# Nanobody substitutions against a Paenibacillus LytTR-type protein

The target was an HTH LytTR-type domain-containing protein from Paenibacillus.

Target sequence: MLDLKIPCTTLTHMDAVISLNQVLYISLAYQKKVPKIIMQTALDEYVSKITGSLESLEILFAQFGFMRVDSGVMVNLHHFSHFEKDGYSQLFCFAGSDKKVVCSRAGYAKVKHAIENTT

Starting nanobody, numbered sequentially along the chain: QVQLVESGGGSVQAGGSLRLSCAASGVTISDYLLGWFRQAPGKQREFVAAITPKKDFTYYADSVKGRFTITRDNAKNTMYLQMDSLKPEDTAVYYCNAFEVGPFGSKGSYWGQGTQVTVSS

Co-folded model of the target and the binder:
């Protein structure tokens, strides 16, 4: 399985390097209108030093198992556990974590198709 | 049908430069995520650099940033890796890669056979 080492900072502004294979999902956050790329692991949250739009990063990270499920979020399919229904939405749930990501309708269809065609 | 052919590897002293080429046939490289990976003996294959399709967004491993430059020549259907300020730690087999993303995720990867780069101190 391919891996990419991500230079990032912790919430306490310390330099760190994480493995992309340990990341469950990636999201945008805004701080005073400045977009930040947030990488979520099972235990912690990191601010990536890699810059770019989620559109550009979607292409790069696709070969590492990531897929965009909403305008501001992409999930690591290697950590997929199951979908969970929440009203109108489907939640992408991760193995080994209680974290969940809301999928758009188009994102759910895409991810469901990808998961069904890997087995 | 699809073929990626690396060239430009060899031996160089530390501080030197090499330029790797990856000539493609059977695909139009501007439609692919193009990349360089490397593997030293006894280590896992590691990411070196990538360039995105259409737009020329580039990404580099932290260990090579500022020293290596990935480029694409669409007219020649070839990508390059310019490697400057080479270090002994850069010694590895270098592989070019073309990755295709479909509408439902990954469609697959193509790999070259690799070219050896040796940097002596």
């Amino acid at each position: 399985m391919l891996d990419l080492k991500i230079p990032c900072t912790t919430l306490t502004h310390m330099d760190a390097v994480i493995s992309l294979n340990q990341v469950l999902y990636i999201s945008l956050a805004y701080q005073k209108k400045v977009p930040k790329i947030i990488m979520q692991t099972a235990l912690d949250e990191y601010v990536s030093k890699i810059t770019g739009s989620l559109e550009s990063l979607e292409i790069l990270f696709a070969q590492f198992g990531f897929m965009r499920v909403d305008s501001g979020v992409m999930v690591n399919l290697h950590h997929f556990s199951h979908f969970e229904k929440d009203g109108y939405s489907q939640l992408f749930c991760f193995a080994g974590s209680d974290k969940k990501v809301v999928c758009s309708r188009a994102g759910y269809a895409k991810v469901k198709h990808a998961i069904e065609n890997t087995t | 049908q699809v073929q990626l052919v690396e060239s430009g590897g060899g031996s160089v002293q530390a501080g030197g430069s090499l330029r790797l080429s990856c000539a493609a046939s059977g695909v139009t490289i501007s439609d692919y995520l193009l990349g360089w990976f490397r593997q030293a003996p006894g280590k896992q294959r590691e990411f070196v650099a990538a360039i995105t399709p259409k737009k020329d967004f580039t990404y580099y491993a932290d260990s090579v940033k500022g020293r290596f430059t990935i480029t694409r020549d669409n007219a020649k259907n070839t990508m390059y890796l310019q490697m400057d300020s080479l270090k002994p730690e850069d010694t590895a087999v270098y592989y070019c890669n073309a990755f295709e993303v479909g509408p439902f995720g990954s469609k697959g990867s193509y790999w070259g056979q690799g070219t050896q780069v040796t940097v002596s101190s």

All structures and binding outcomes here were computed from modelled complexes, not measured.

## Round 1: histidine in place of Tyr59

Tyr59, in the binder's CDR2, packed against the target's Ile50, Leu57 and Leu60. With histidine there, the modelled interface held about level, and the starting design remained the parent. His59 kept both leucines but lost Ile50. Elsewhere, binder Phe37 reached target Gln63, while binder Arg45 met target Leu2 and formed a backbone hydrogen bond with Asp3. A smaller aromatic ring apparently covered enough of the hydrophobic patch.

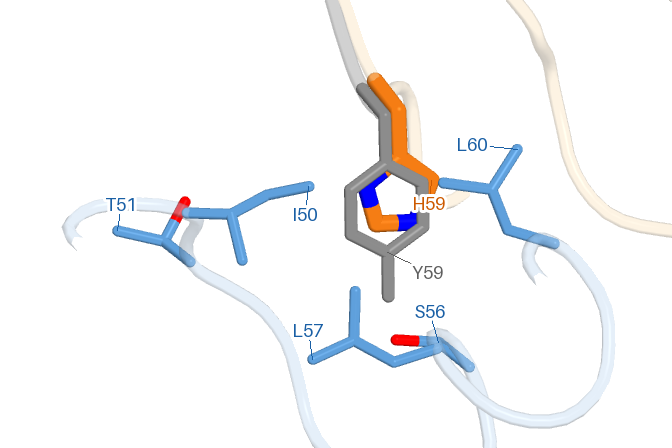
Histidine in place of binder Tyr59, with the old side chain gray, the new one orange, and target Ile50, Thr51, Ser56, Leu57 and Leu60 blue. Each close-up shows one of several predicted models, with close polar atoms joined by dashes; the discussion ignores those that don't recur across predictions.

## Round 2: valine in place of Phe99

Phe99, in the binder's CDR3, lay against Ala62 and Gln63 on a target helix. Valine was expected to reduce affinity sharply and was dropped. The variant had no reliable placement on the target, perhaps because a short, branched side chain could not span the surface the ring had covered.

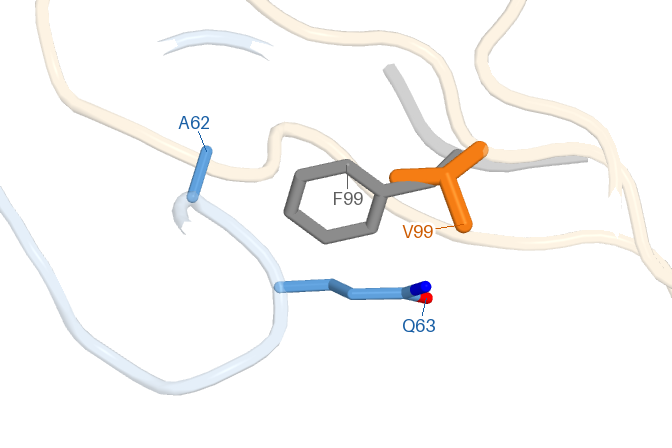
Valine in place of binder Phe99, with target Ala62 and Gln63.

## Round 3: leucine in place of Phe99

Leucine, longer than valine, next replaced the binder ring that rested on target Ala62 and Gln63. It was predicted to be severely damaging, so the parent stood. No trustworthy complex emerged, suggesting that hydrophobicity alone could not substitute for a flat aromatic face.

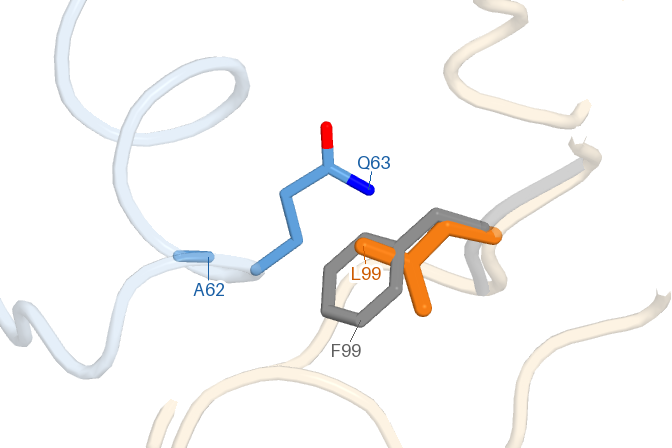
Leucine in place of binder Phe99, overlaid on the parent's pose, with target Ala62 and Gln63.

## Round 4: arginine in place of Phe99

This substitution put a long, positively charged side chain where the binder's phenylalanine met target Ala62 and Gln63. The modelled interface deteriorated badly, and Phe99 stayed. The binding geometry became uncertain. Arginine's flexibility and the cost of partly burying its charge may both have counted against it.

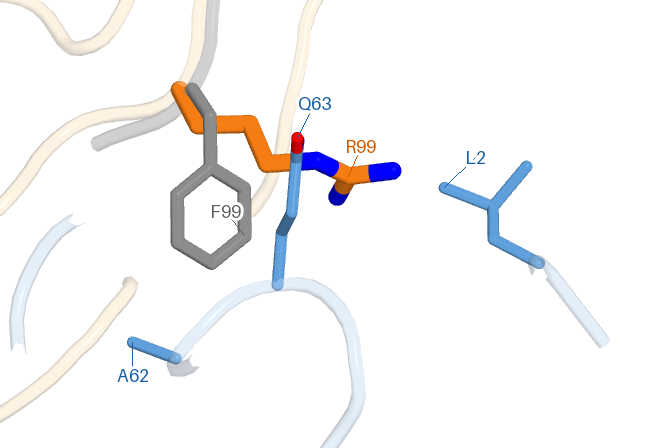
Arginine in place of binder Phe99, overlaid on the parent's pose, with target Leu2, Ala62 and Gln63.

## Round 5: isoleucine in place of Thr52

Thr52, in the binder's CDR2, only grazed target Ser56. Isoleucine was predicted to be advantageous, and this variant became the parent. Ile52 packed against target Ile59, so trading a hydroxyl for more hydrocarbon probably suited this exposed hydrophobic part of the helix. Binder Asn97 lost its hydrogen bond to target Gln63. The Phe37 and Arg45 contacts from round 1 also appeared, although they had brought no net gain in that round.

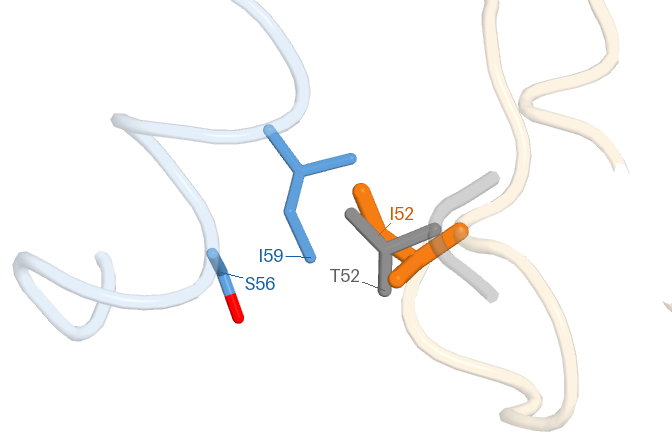
Isoleucine in place of binder Thr52, with target Ser56 and Ile59.

## Round 6: asparagine in place of Tyr59

In the new parent, binder Tyr59 rested on target Ser56, Leu57 and Leu60. A large loss of affinity was expected with asparagine, which was not kept. The variant could not be positioned with confidence. Since histidine had been tolerated, the site likely needed a ring's breadth against the leucines, which a small polar amide lacks.

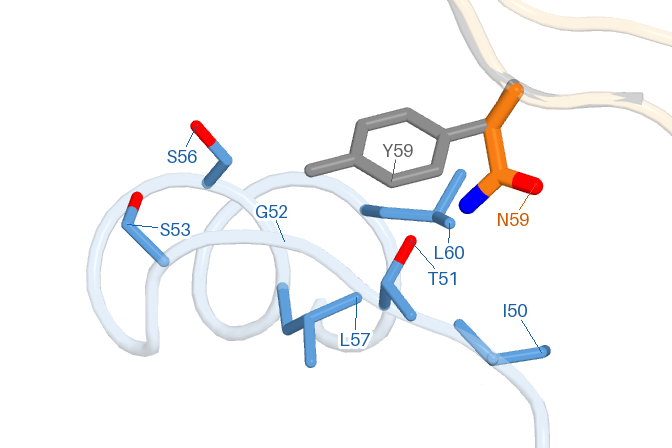
Asparagine in place of binder Tyr59, overlaid on the parent's pose, with target residues including Ile50, Ser56, Leu57 and Leu60.

## Round 7: serine in place of Pro53

Pro53, in the binder's CDR2, packed against target Ile59. The modelled interface improved with serine, and the design carrying Ile52 and Ser53 became the parent.

Ser53 itself made no lasting contact with the target. However, binder Ile52 now also packed against target Ser56, and binder Phe57 gained target Leu57 and Leu60. Binder Arg45 left target Leu2, and both Arg45 and Phe47 lost backbone hydrogen bonds to target Asp3. The benefit was probably indirect: removing proline's backbone constraint may have let CDR2 settle more closely onto the helix.

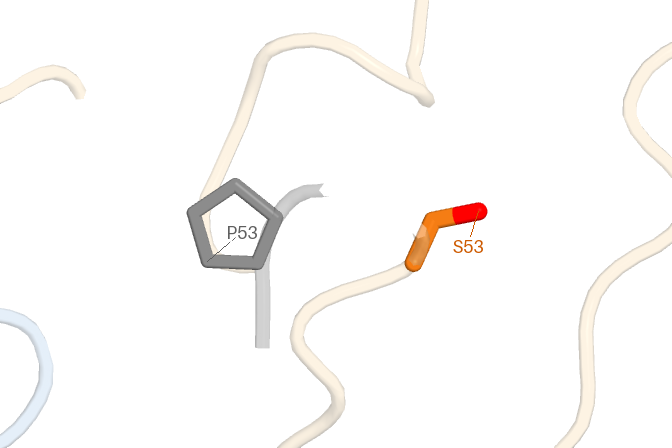
Serine in place of binder Pro53, with the old binder overlaid on the new pose and no target residue near enough to draw.

## Round 8: tyrosine in place of Phe104

The binder's CDR3 residue Phe104 leaned on Lys110 and His113, in another target helix. Tyrosine was predicted to be tolerated without a gain, leaving the parent unchanged. Tyr104 touched the same residues, which suggested that the ring did the packing and the hydroxyl mattered little.

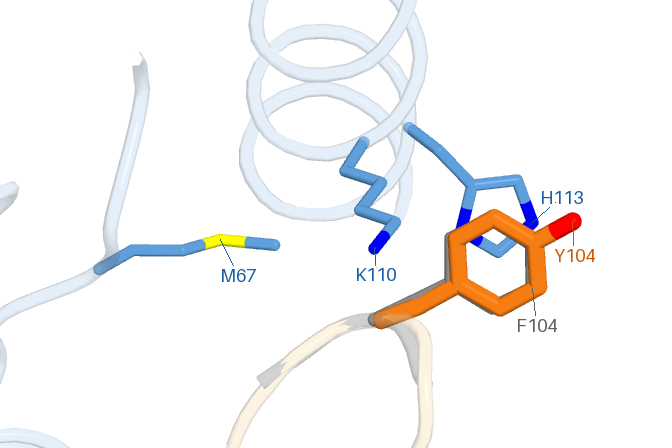
Tyrosine in place of binder Phe104, with target Met67, Lys110 and His113.

## Round 9: aspartate in place of Ile52

Binder Ile52 covered target Ser56 and Ile59. Aspartate was expected to reduce affinity greatly, and isoleucine was retained. No dependable bound arrangement was found. A carboxylate beside target Ile59 would plausibly give up favorable hydration while offering little hydrophobic packing in return.

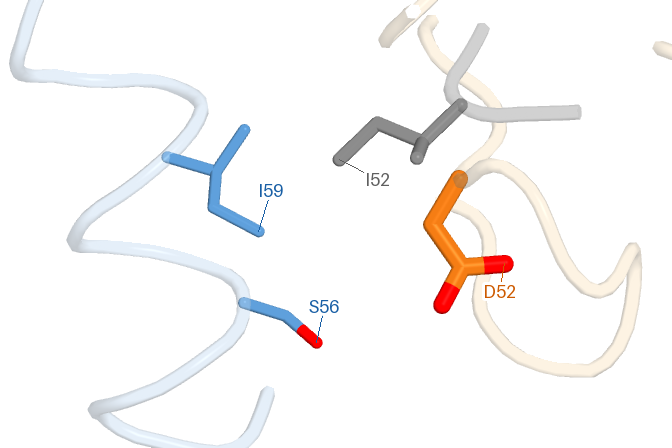
Aspartate in place of binder Ile52, with target Ser56 and Ile59.

## Round 10: alanine in place of Ser106

Ser106, in the binder's CDR3, had no consistent contact with the target. Alanine left the modelled interface essentially as good as before and was not carried forward. Ala106 just brushed target Ala62, probably too lightly to matter, and the serine hydroxyl seemed dispensable.

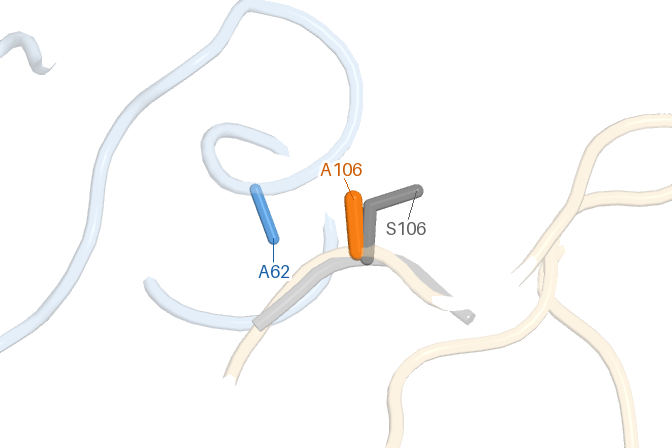
Alanine in place of binder Ser106, with target Ala62.

## Round 11: alanine in place of Gly105

The neighboring binder residue, Gly105, made glancing contact with Met67 on a target strand. Adding a methyl group was predicted to be highly damaging, so glycine stayed. The variant lacked a well-defined docking position, which the faint original contact did not explain. The loop may have needed a backbone conformation peculiar to glycine, or had no room for a side chain.

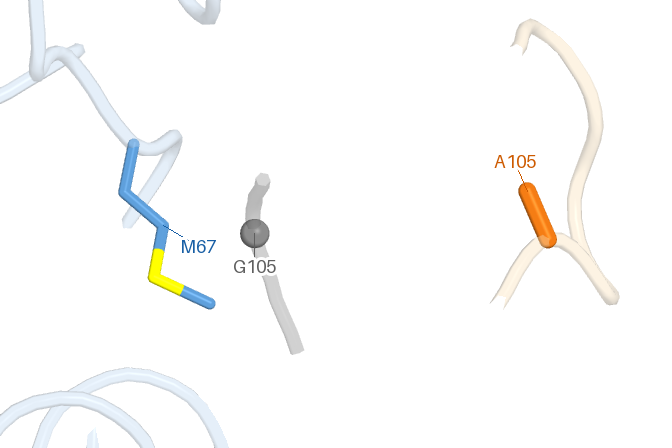
Alanine in place of binder Gly105, overlaid on the parent's pose, with target Met67.

## Round 12: glutamine in place of Phe99

Binder Phe99 still packed against target Ala62 and Gln63 in this parent. With glutamine, the modelled interface deteriorated steeply, and the variant was set aside. Its orientation on the target was unresolved. Although an amide could in principle hydrogen bond with Gln63, it evidently could not replace the ring's packing.

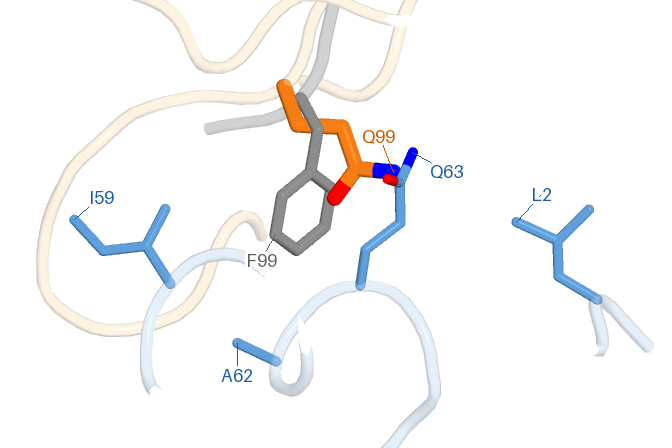
Glutamine in place of binder Phe99, overlaid on the parent's pose, with target Leu2, Ile59, Ala62 and Gln63.

## Round 13: tyrosine in place of Phe99

Tyrosine added a hydroxyl to the binder ring lying on target Ala62 and Gln63. It was expected to reduce affinity, though less drastically than the earlier replacements here, and was not adopted.

Tyr99 preserved the packing and added a hydrogen bond to the backbone of Ala62. Binder Phe47 gained target Leu60, but binder Leu33 lost that residue and binder Phe57 lost target Gly52. Accommodating the hydroxyl may have shifted the binder enough to cost more than the hydrogen bond returned.

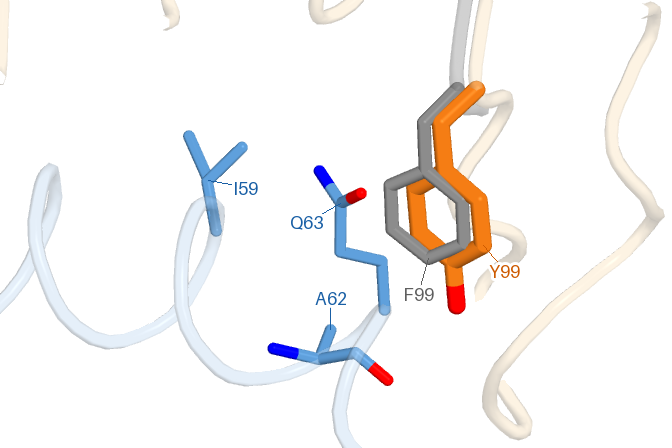
Tyrosine in place of binder Phe99, with target Ile59, Ala62 and Gln63.

## Round 14: valine in place of Phe99

Valine again replaced the binder ring on target Ala62 and Gln63, now with Ile52 and Ser53 present. The prediction was once more severely damaging, and the parent was kept. As in round 2, no credible complex formed, so the altered CDR2 apparently could not compensate for the missing ring.

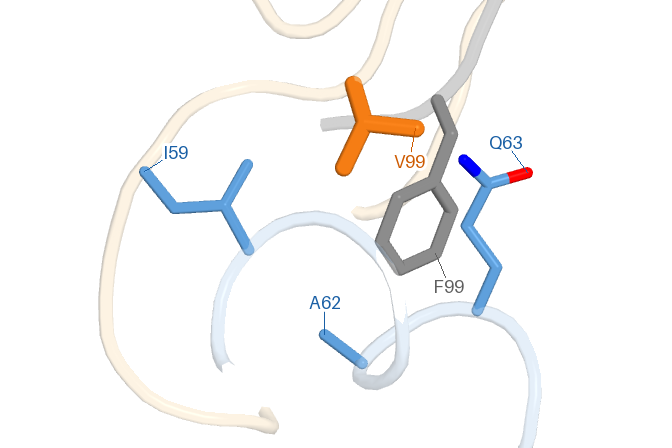
Valine in place of binder Phe99, with target Ile59, Ala62 and Gln63.

## Round 15: aspartate in place of Ser109

Ser109, in the binder's CDR3, lightly touched target Gln63. Expected affinity fell heavily with aspartate, which was discarded. The variant had no convincing bound position, and so slight a contact hardly accounted for that. The charge may have disturbed the loop or the nearby packing around Gln63.

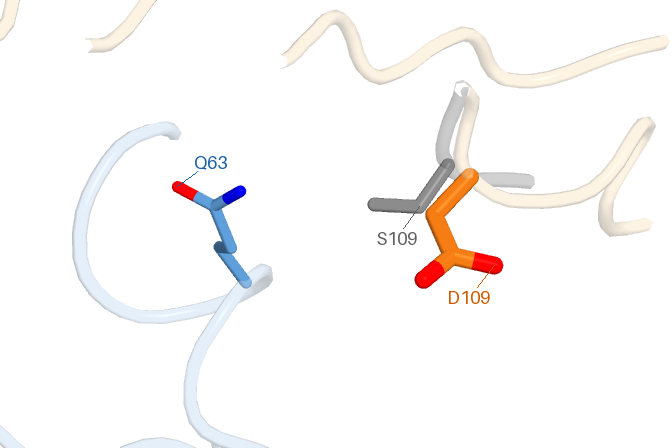
Aspartate in place of binder Ser109, overlaid on the parent's pose, with target Gln63.

## Round 16: threonine in place of Ile52

This substitution restored the starting residue where binder Ile52 packed against target Ser56 and Ile59, while keeping Ser53. The modelled interface deteriorated markedly, and the parent stood. Thr52 made no persistent target contact. With Pro53 also absent, neither position covered target Ile59, so the benefit of Ser53 may have depended on Ile52.

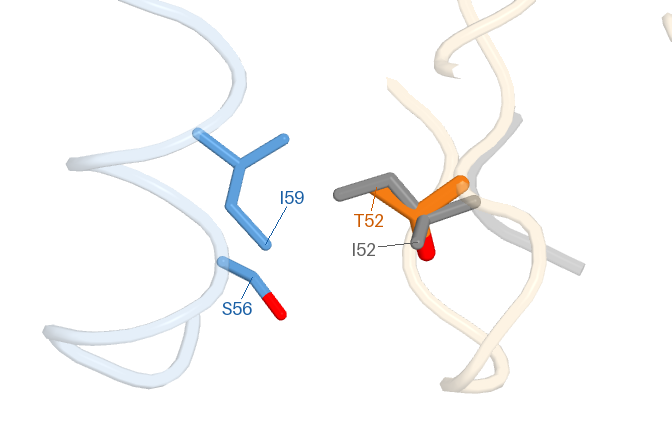
Threonine in place of binder Ile52, with target Ser56 and Ile59.

## The final design

The best design came from round 7, with isoleucine in place of Thr52 and serine in place of Pro53. Its interface was modelled with confidence and predicted to be far better than the starting one.

Final sequence: QVQLVESGGGSVQAGGSLRLSCAASGVTISDYLLGWFRQAPGKQREFVAAIISKKDFTYYADSVKGRFTITRDNAKNTMYLQMDSLKPEDTAVYYCNAFEVGPFGSKGSYWGQGTQVTVSS

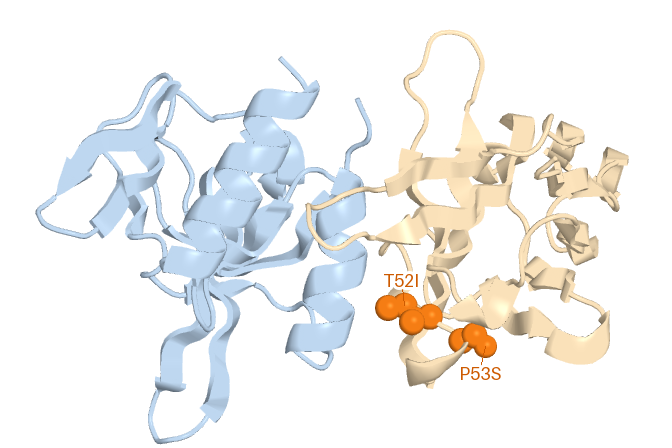
The whole final complex, with the target pale blue, the binder pale orange and the side chains that differ from the start as orange spheres.

## What the predictions favored for this target

The predictions favored hydrophobic and aromatic cover along the target helix bearing Ser56, Leu57, Ile59, Leu60, Ala62 and Gln63. Binder position 52 did best with isoleucine against Ser56 and Ile59, and beside it serine was preferred to proline at 53. Position 59 appeared to need a ring near target Leu60, either tyrosine or histidine. Position 99 favored phenylalanine on Ala62 and Gln63 over every alternative tried. Farther out, either phenylalanine or tyrosine at 104 suited target Lys110 and His113.

Other contacts in the final model were never tested by substitution. Binder Leu33, Phe57 and Val101 added packing on the central helix, where binder Lys55 formed a salt bridge with target Glu55 and binder Asn97 again hydrogen bonded to Gln63. The binder's framework residues Phe37, Phe47 and Trp111 covered target Leu2 and Leu4, and binder Asp62 met target Pro7.

The predictions disfavored aspartate or threonine at binder position 52, asparagine at 59, and especially nonaromatic residues at 99. They also favored keeping Gly105 and avoiding aspartate at 109, even though those binder positions had only faint contact with the target.